Mutating a nanobody against a YdhG-like domain

A surface that mixes opposite charges with a little exposed hydrocarbon poses an awkward chemical problem, since a binder must cover the nonpolar atoms while compensating the charged groups for any water they lose. The site studied here, on a YdhG-like domain-containing protein from Alphaproteobacteria, was of this kind, with glutamates, arginines and an aspartate near a leucine on helices and adjoining loops.

Target sequence: MSNESPFAILSGLLRPYAPQMTVKADTGETYLLEEERSEPKPQMFGKAQIGKRYTSLHLMGVYCRPELLDGMSDALRKRMQGKSCFNFTKAEQIPRAELERLIRRCYESL

Starting nanobody (VHH): QVQLVESGGGLVRTGGSLRLSCAASGSISNRNYFKWYRQAPGLQREWIATILTAKVILYASSVEGRFTGSRENEETVYLYLNNLEPEDTAVYYCEVRIFGSSAGYWGQGTQVTVSS

Folding the sequences together gives this model.
């Protein structure tokens, strides 16, 4: 049953990592986690954000290590914009299990 | 310069197991990661595993559950091949890449042959 908004799904995938992070934003439209280490500078871990046309998930880990996307499904690949952003308009477009694994791997690669 | 040597290939019966090794020598950045590929005769080279860290290892669906990668250190990785089938017969290649680099270093490959 898929009655969650895309934002609720994406922010929910990030929320388990909050205890190890700084929550820089936690609004109804933005959920942003930043790594607590600052070398060489503070760095985003991930962000879920409602935009004008779509709801996005940004993952700095895949920007830094694009190899984390090896074996990525076509469904997720079609949502990718740039090097680290995934765009969705509907909850059913979100491959939750795949994104959950990807986010975990981003965290484990720190 | 970096040189890569794959080893551990050989002839094995269906259902058998092998351990492949990939060792880098020379001056290599410790910000590296390894990929495994294979190429059967007449086919395109197939990606089979990416070993980013000791804990972050990705597999192609064709081998997931049967093959296991591991990272011993910055210079050496393994690929454990279990429950081998004749379709796994191929030359297995290792690639090492440096984080941020567009090119990698390759070995000459090691032959794996699985007989019925």
């Amino acid at each position: 049953m898929s009655n969650e908004s895309p934002f609720a799904i994406l922010s929910g995938l990030l929320r388990p990592y909050a205890p190890q992070m700084t929550v820089k934003a936690d609004t109804g439209e933005t959920y942003l986690l930043e790594e607590e280490r600052s070398e060489p500078k503070p760095q985003m871990f991930g962000k879920a954000q409602i935009g004008k046309r779509y709801t996005s998930l940004h993952l700095m880990g895949v920007y830094c290590r694009p190899e984390l996307l090896d074996g990525m499904s076509d469904a997720l690949r079609k949502r990718m914009q740039g090097k680290s952003c995934f765009n969705f308009t509907k909850a059913e477009q979100i491959p939750r299990a795949e994104l959950e694994r990807l986010i975990r791997r981003c965290y484990e690669s720190l | 310069q970096v040189q890569l040597v794959e080893s551990g290939g050989g002839l094995v019966r269906t259902g058998g197991s092998l351990r492949l090794s990939c060792a880098a020598s020379g001056s290599i950045s410790n910000r590296n990661y390894f990929k495994w590929y294979r190429q059967a005769p007449g086919l395109q080279r197939e990606w089979i595993a990416t070993i980013l860290t000791a804990k972050v290892i990705l597999y192609a669906s064709s081998v997931e559950g049967r093959f296991t990668g591991s990272r011993e250190n910055e210079e050496t990785v393994y690929l454990y091949l279990n429950n081998l089938e004749p379709e796994d017969t191929a030359v297995y290649y290792c690639e090492v890449r440096i984080f941020g680099s567009s090119a990698g270093y390759w070995g000459q490959g090691t032959q794996v042959t699985v007989s019925s």

All structures and binding outcomes were computed rather than measured, with a model's assessment of the interface used to compare designs. Each variant was built on, and compared with, the best design so far, called the baseline. Residues were numbered sequentially along each chain, without an antibody scheme, and all mutations were in the binder.

Mutating tyrosine 33 to lysine in CDR1 gave a poorer predicted binder. Tyr33 had hydrogen-bonded to target Glu67 and rested against it. Lysine offered a complementary charge, yet the variant could not be placed reliably on the target.

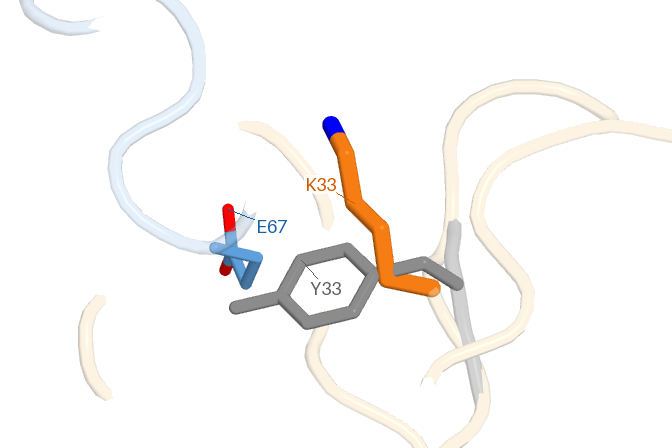
Tyrosine 33 to lysine beside target Glu67, with the old side chain gray, the new one orange and the target residue blue. Dashes in these pictures mark polar contacts in a single prediction; the text follows the consensus of the predictions, so the two can differ.

Threonine 50 to isoleucine, in CDR2, was disfavored by the calculation. Thr50 had made a hydrogen bond to target Asp70, and the variant had no dependable binding geometry. Replacing a hydroxyl with hydrocarbon probably deprived the carboxylate of a useful partner.

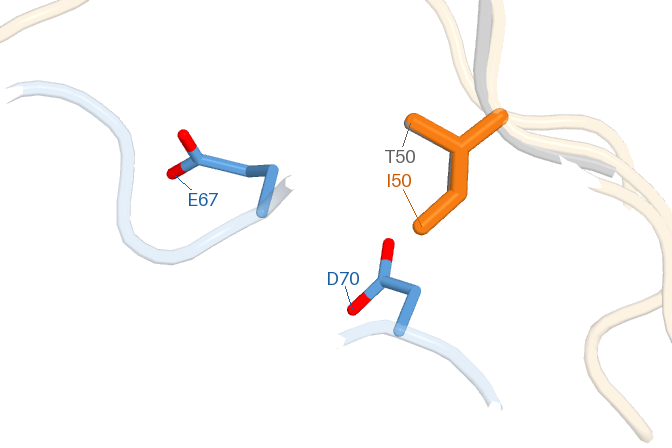
Threonine 50 to isoleucine, overlaid on the earlier design's pose, with target Glu67 and Asp70.

Changing leucine 58 to arginine in CDR2 was inferior by the score. Leu58 had lain against target Leu68 and Asp70. Arginine might have paired with the aspartate, but the docking became uncertain, suggesting that nonpolar contact mattered more here. The starting design remained the baseline.

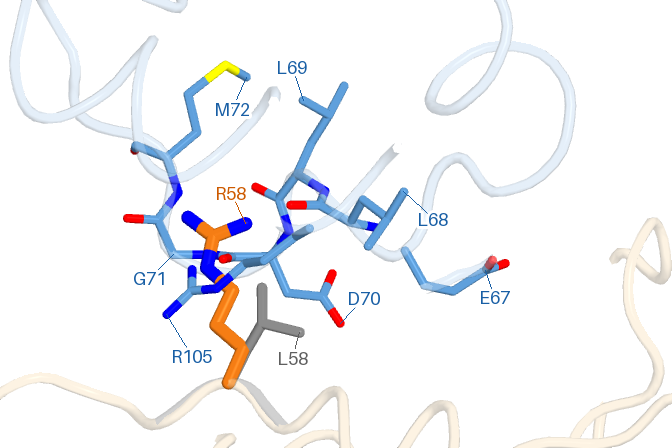
Leucine 58 to arginine, overlaid on the earlier design's pose, near target Leu68, Asp70 and Arg105.

The variant with tyrosine 33 to threonine was a far better predicted binder and became the baseline. Thr33 kept contact with target Glu67 and hydrogen-bonded to target Arg65 instead. Binder Lys35 now touched Glu67, and binder Arg31 gained a backbone hydrogen bond to Arg65, although this brought two positive charges close. The smaller residue may have let CDR1 settle nearer the target.

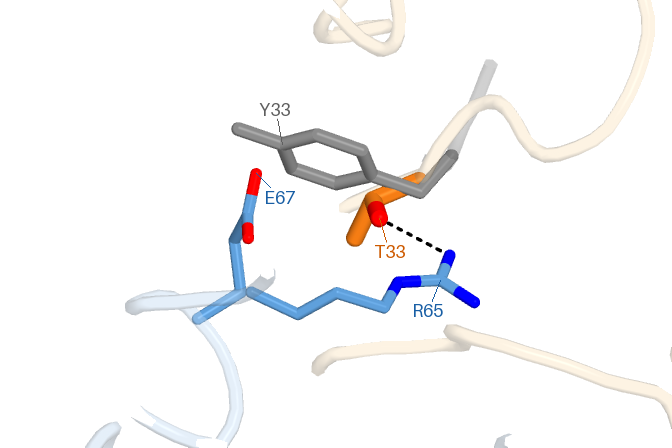
Tyrosine 33 to threonine, with target Arg65 and Glu67.

Leucine 52 to aspartate, in CDR2, was strongly disfavored by the calculation. In the baseline, Leu52 lay against target Arg65 and Leu68, whereas the variant found no convincing placement. A short carboxylate was probably a poor cover for Leu68, and nearby target Glu67 may have repelled it.

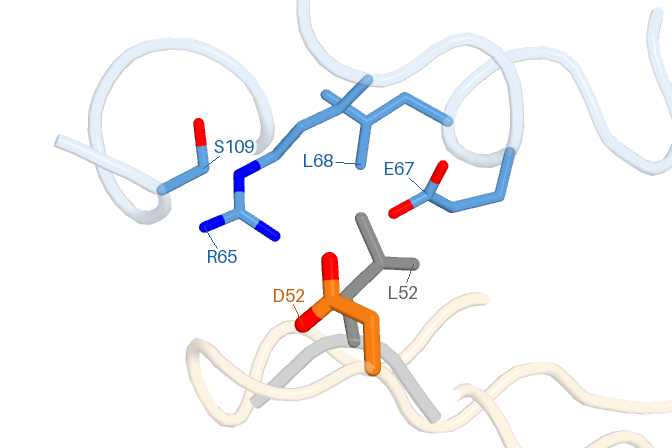
Leucine 52 to aspartate among target Arg65, Glu67, Leu68 and Ser109.

Two CDR2 mutations together, threonine 53 to asparagine and leucine 58 to phenylalanine, were superior by the score, and both were carried forward. Thr53 had only grazed target Arg65, while Asn53 hydrogen-bonded to the backbone of target Glu108. Phe58 met the same target residues as the leucine had, Leu68, Asp70 and Arg105, with a broader side chain. Binder Thr33 gained a hydrogen bond to target Glu67 and binder Leu52 reached target Ser109, though binder Lys35 lost its contact with Glu67. The gain could not be assigned to either mutation alone.

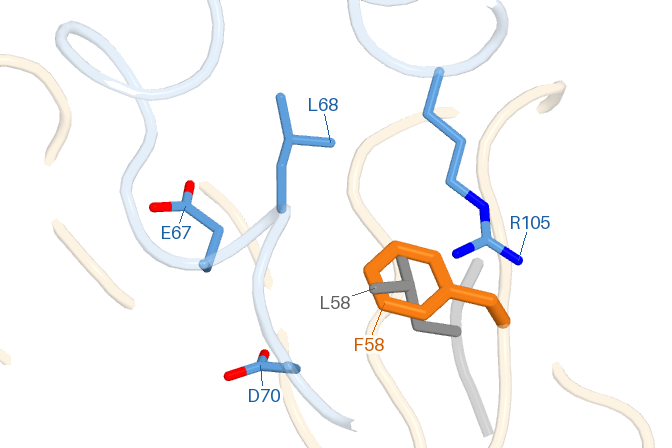
Leucine 58 to phenylalanine, with target Glu67, Leu68, Asp70 and Arg105.

Arginine 31 to lysine, in CDR1, left the score essentially unchanged and was not kept. The backbone hydrogen bond to target Arg65 persisted, while the close approach of like charges disappeared. That repulsion had apparently cost little.

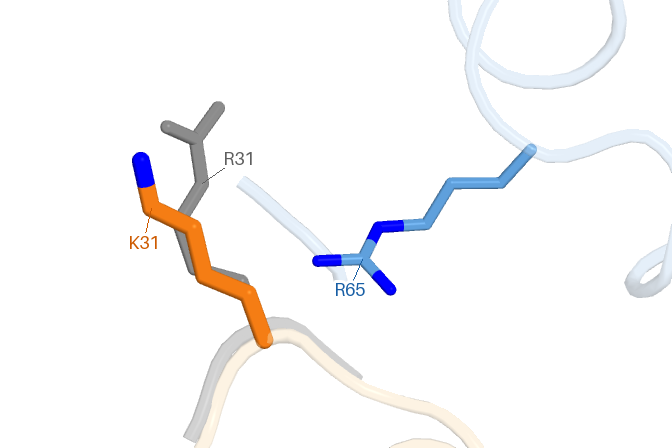
Arginine 31 to lysine beside target Arg65.

Mutating phenylalanine 58 to tyrosine produced a much poorer predicted binder. Tyr58 hydrogen-bonded to the backbone of target Glu67 and still touched target Asp70 and Arg105, but it left Leu68. Binder Leu52 also lost target Arg65 and Ser109, and binder Asn53 lost its bond to target Glu108. Accommodating the hydroxyl seemed to shift CDR2, trading several contacts for a new hydrogen bond and a contact between binder Phe99 and target Cys64.

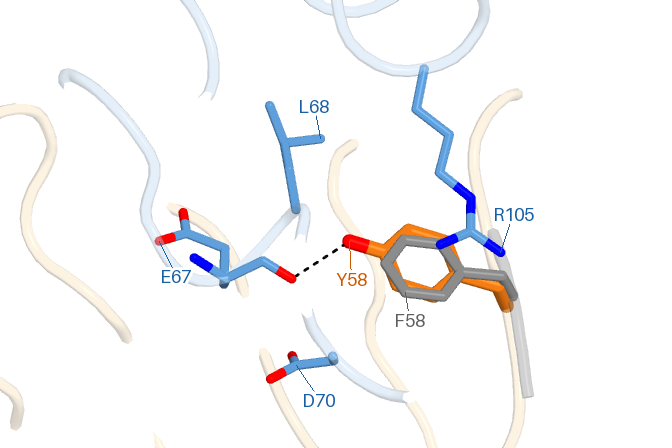
Phenylalanine 58 to tyrosine, with target Glu67, Leu68, Asp70 and Arg105.

The calculation disfavored asparagine 53 to histidine. The hydrogen bond to the backbone of target Glu108 gave way to glancing contact with Glu108 and Ser109, perhaps because the ring could not reproduce the amide's geometry. Elsewhere, binder Leu52 exchanged target Leu68 for Glu67, and binder Arg31 and Phe99 lost their interactions with target Arg65, although binder Lys35 gained packing against target Asp70.

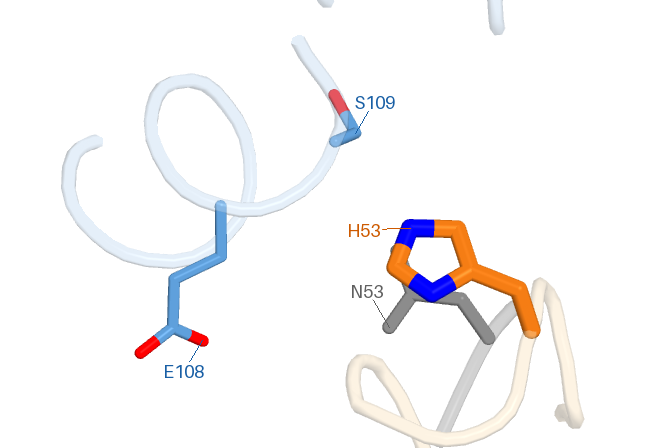
Asparagine 53 to histidine near target Glu108 and Ser109.

Threonine 33 to lysine was far inferior by the score. Thr33 had both touched and hydrogen-bonded to target Glu67, and the variant gave no trustworthy arrangement of the complex. As with the earlier lysine here, a long charged chain seemed to fit poorly despite the neighboring acid.

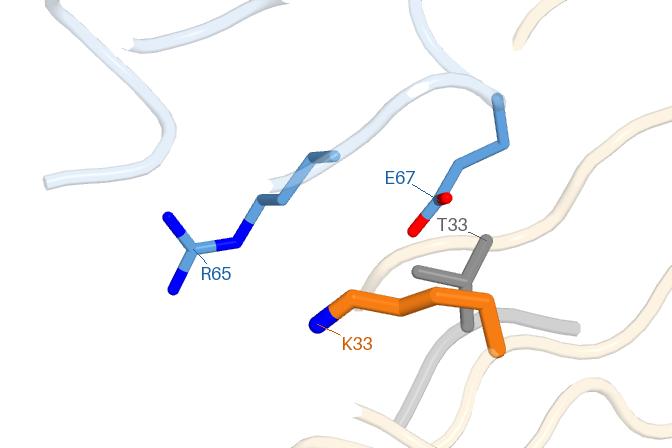
Threonine 33 to lysine, with target Arg65 and Glu67.

Combining lysine 35 to histidine in CDR1 with threonine 50 to arginine gave a far poorer predicted binder. The baseline had held target Asp70 through a salt bridge from Lys35 and a hydrogen bond from Thr50, which also touched target Glu67. The variant could not be docked with confidence. Histidine is shorter than lysine and mostly neutral, and arginine is much bulkier than threonine, so either could have been responsible.

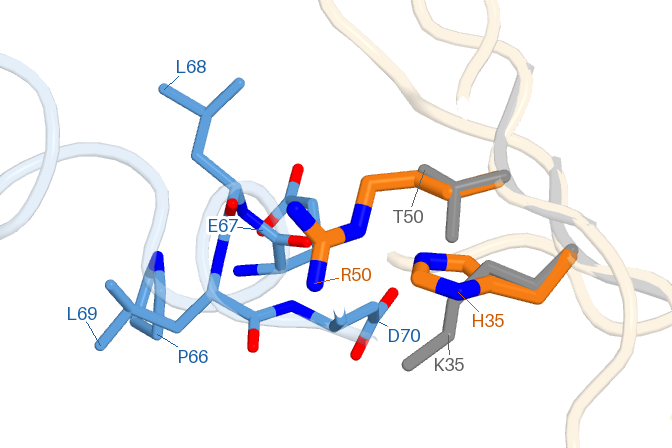
Lysine 35 to histidine and threonine 50 to arginine, overlaid on the earlier design's pose, with target Pro66 through Asp70.

Arginine 31 to glutamine was heavily disfavored by the calculation. Gln31 made no persistent contact with the target, so the backbone hydrogen bond to target Arg65 was gone. Since lysine had been tolerated, a long basic side chain may have helped position the loop, but the contacts did not show how.

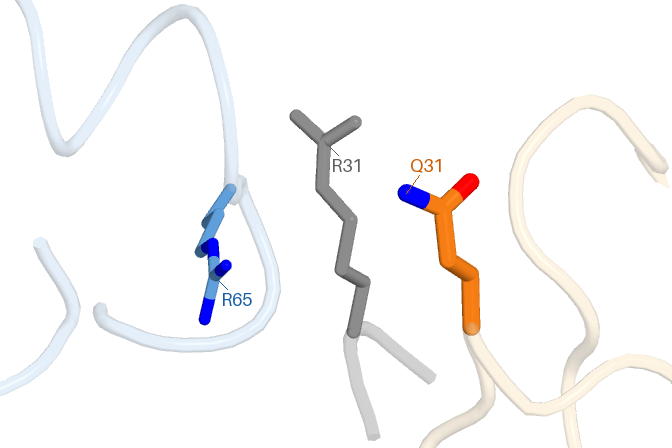
Arginine 31 to glutamine beside target Arg65.

With lysine 55 to arginine in CDR2, predicted binding stayed about level, and the baseline was retained. Lys55 had only brushed target Glu108, whereas Arg55 lay against it and hydrogen-bonded to its backbone. Why these added contacts brought no benefit was unclear.

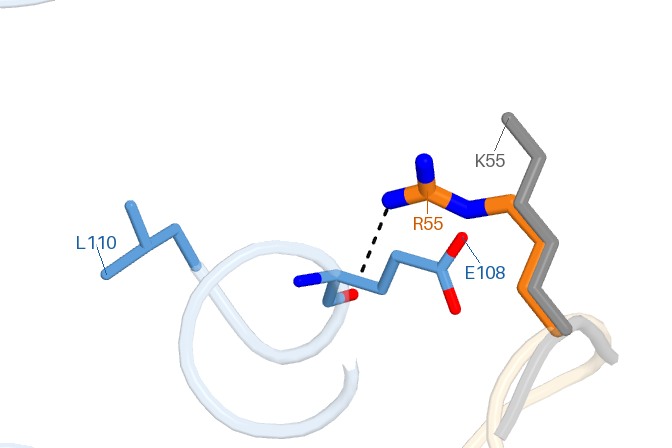
Lysine 55 to arginine, with target Glu108 and Leu110.

Leucine 52 to isoleucine was favored by the calculation and entered the baseline. Ile52 stayed against target Arg65 and Leu68 and gave up Ser109, while binder Phe99 in CDR3 gained contact with target Cys64. Unlike aspartate, isoleucine preserved the nonpolar character, and its different branching may have improved the fit.

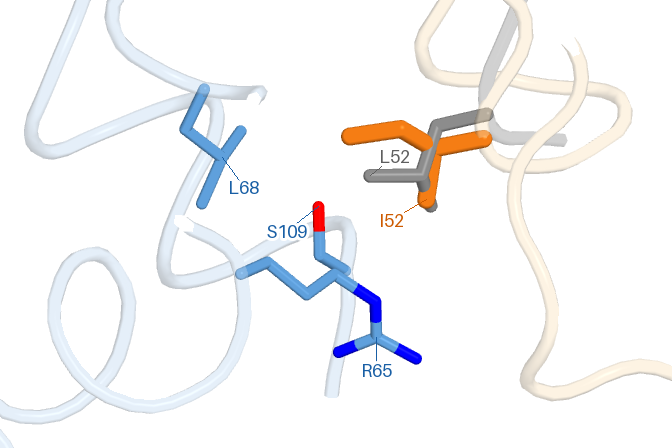
Leucine 52 to isoleucine, with target Arg65, Leu68 and Ser109.

A variant carrying threonine 33 to tyrosine and, in CDR2, valine 56 to isoleucine was markedly inferior by the score. Tyr33 touched target Glu67 without hydrogen-bonding to it, and Ile56 kept target Glu108 but exchanged Arg105 for Ser109. Binder Ile52 moved from target Arg65 to Glu67, binder Thr50 lost contact with Glu67, and binder Asn53 lost its bond to the Glu108 backbone. The earlier comparison at position 33 made tyrosine a likely contributor, but Ile56 was never tested alone.

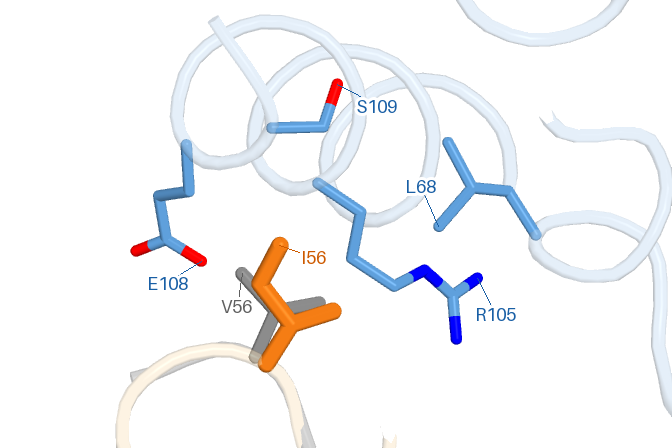
Valine 56 to isoleucine among target Leu68, Arg105, Glu108 and Ser109.

Pairing threonine 50 to lysine with asparagine 53 to histidine yielded a much poorer predicted binder. The original side chains had hydrogen-bonded to target Asp70 and the backbone of target Glu108, respectively, and without them no reliable binding mode emerged. His53 had already been disfavored alone, and lysine may have added crowding near binder Lys35.

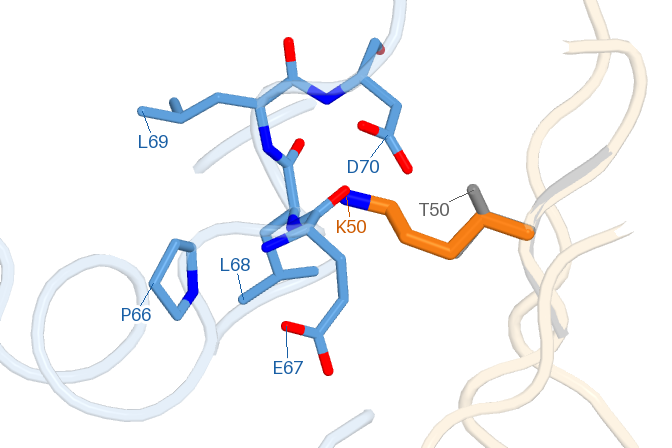
Threonine 50 to lysine, overlaid on the earlier design's pose, with target Pro66 through Asp70.

The best design overall carried tyrosine 33 to threonine, leucine 52 to isoleucine, threonine 53 to asparagine and leucine 58 to phenylalanine. It was a far better predicted binder than the starting nanobody, and its interface was modelled with confidence.

Final sequence: QVQLVESGGGLVRTGGSLRLSCAASGSISNRNTFKWYRQAPGLQREWIATIINAKVIFYASSVEGRFTGSRENEETVYLYLNNLEPEDTAVYYCEVRIFGSSAGYWGQGTQVTVSS

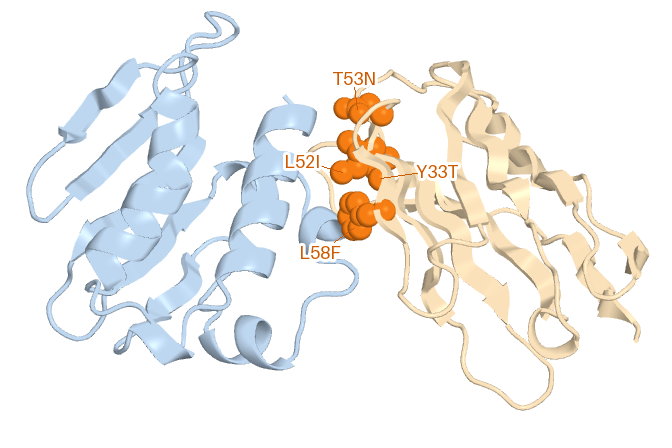
The whole final complex, with the target pale blue, the binder pale orange and the side chains that differ from the start as orange spheres.

For this target, the predictions favored compact polar residues where hydrogen bonds formed: binder Thr33 at target Glu67, Asn53 at the backbone of target Glu108, and Thr50 at target Asp70, alongside the salt bridge from Lys35. They favored nonpolar cover for target Leu68, supplied by binder Ile52 and Phe58. Position 31 accepted arginine or lysine, either of which kept the backbone bond to target Arg65. The remaining packing came from framework Trp47 on target Asp70 and Gly71, Val56 on target Arg105 and Glu108, and Phe99 on target Cys64 and Arg65, though none of these binder residues was varied alone.

The predictions argued against lysine or tyrosine at binder position 33, isoleucine at 50, aspartate at 52, histidine at 53, arginine or tyrosine at 58, and glutamine at 31. Long basic residues at 50 also fared badly, but were seen only in double mutants. Despite the many charges on the site, no variant that introduced a new charge was favored, and the predicted gains came from adjusting the size and shape of neutral side chains.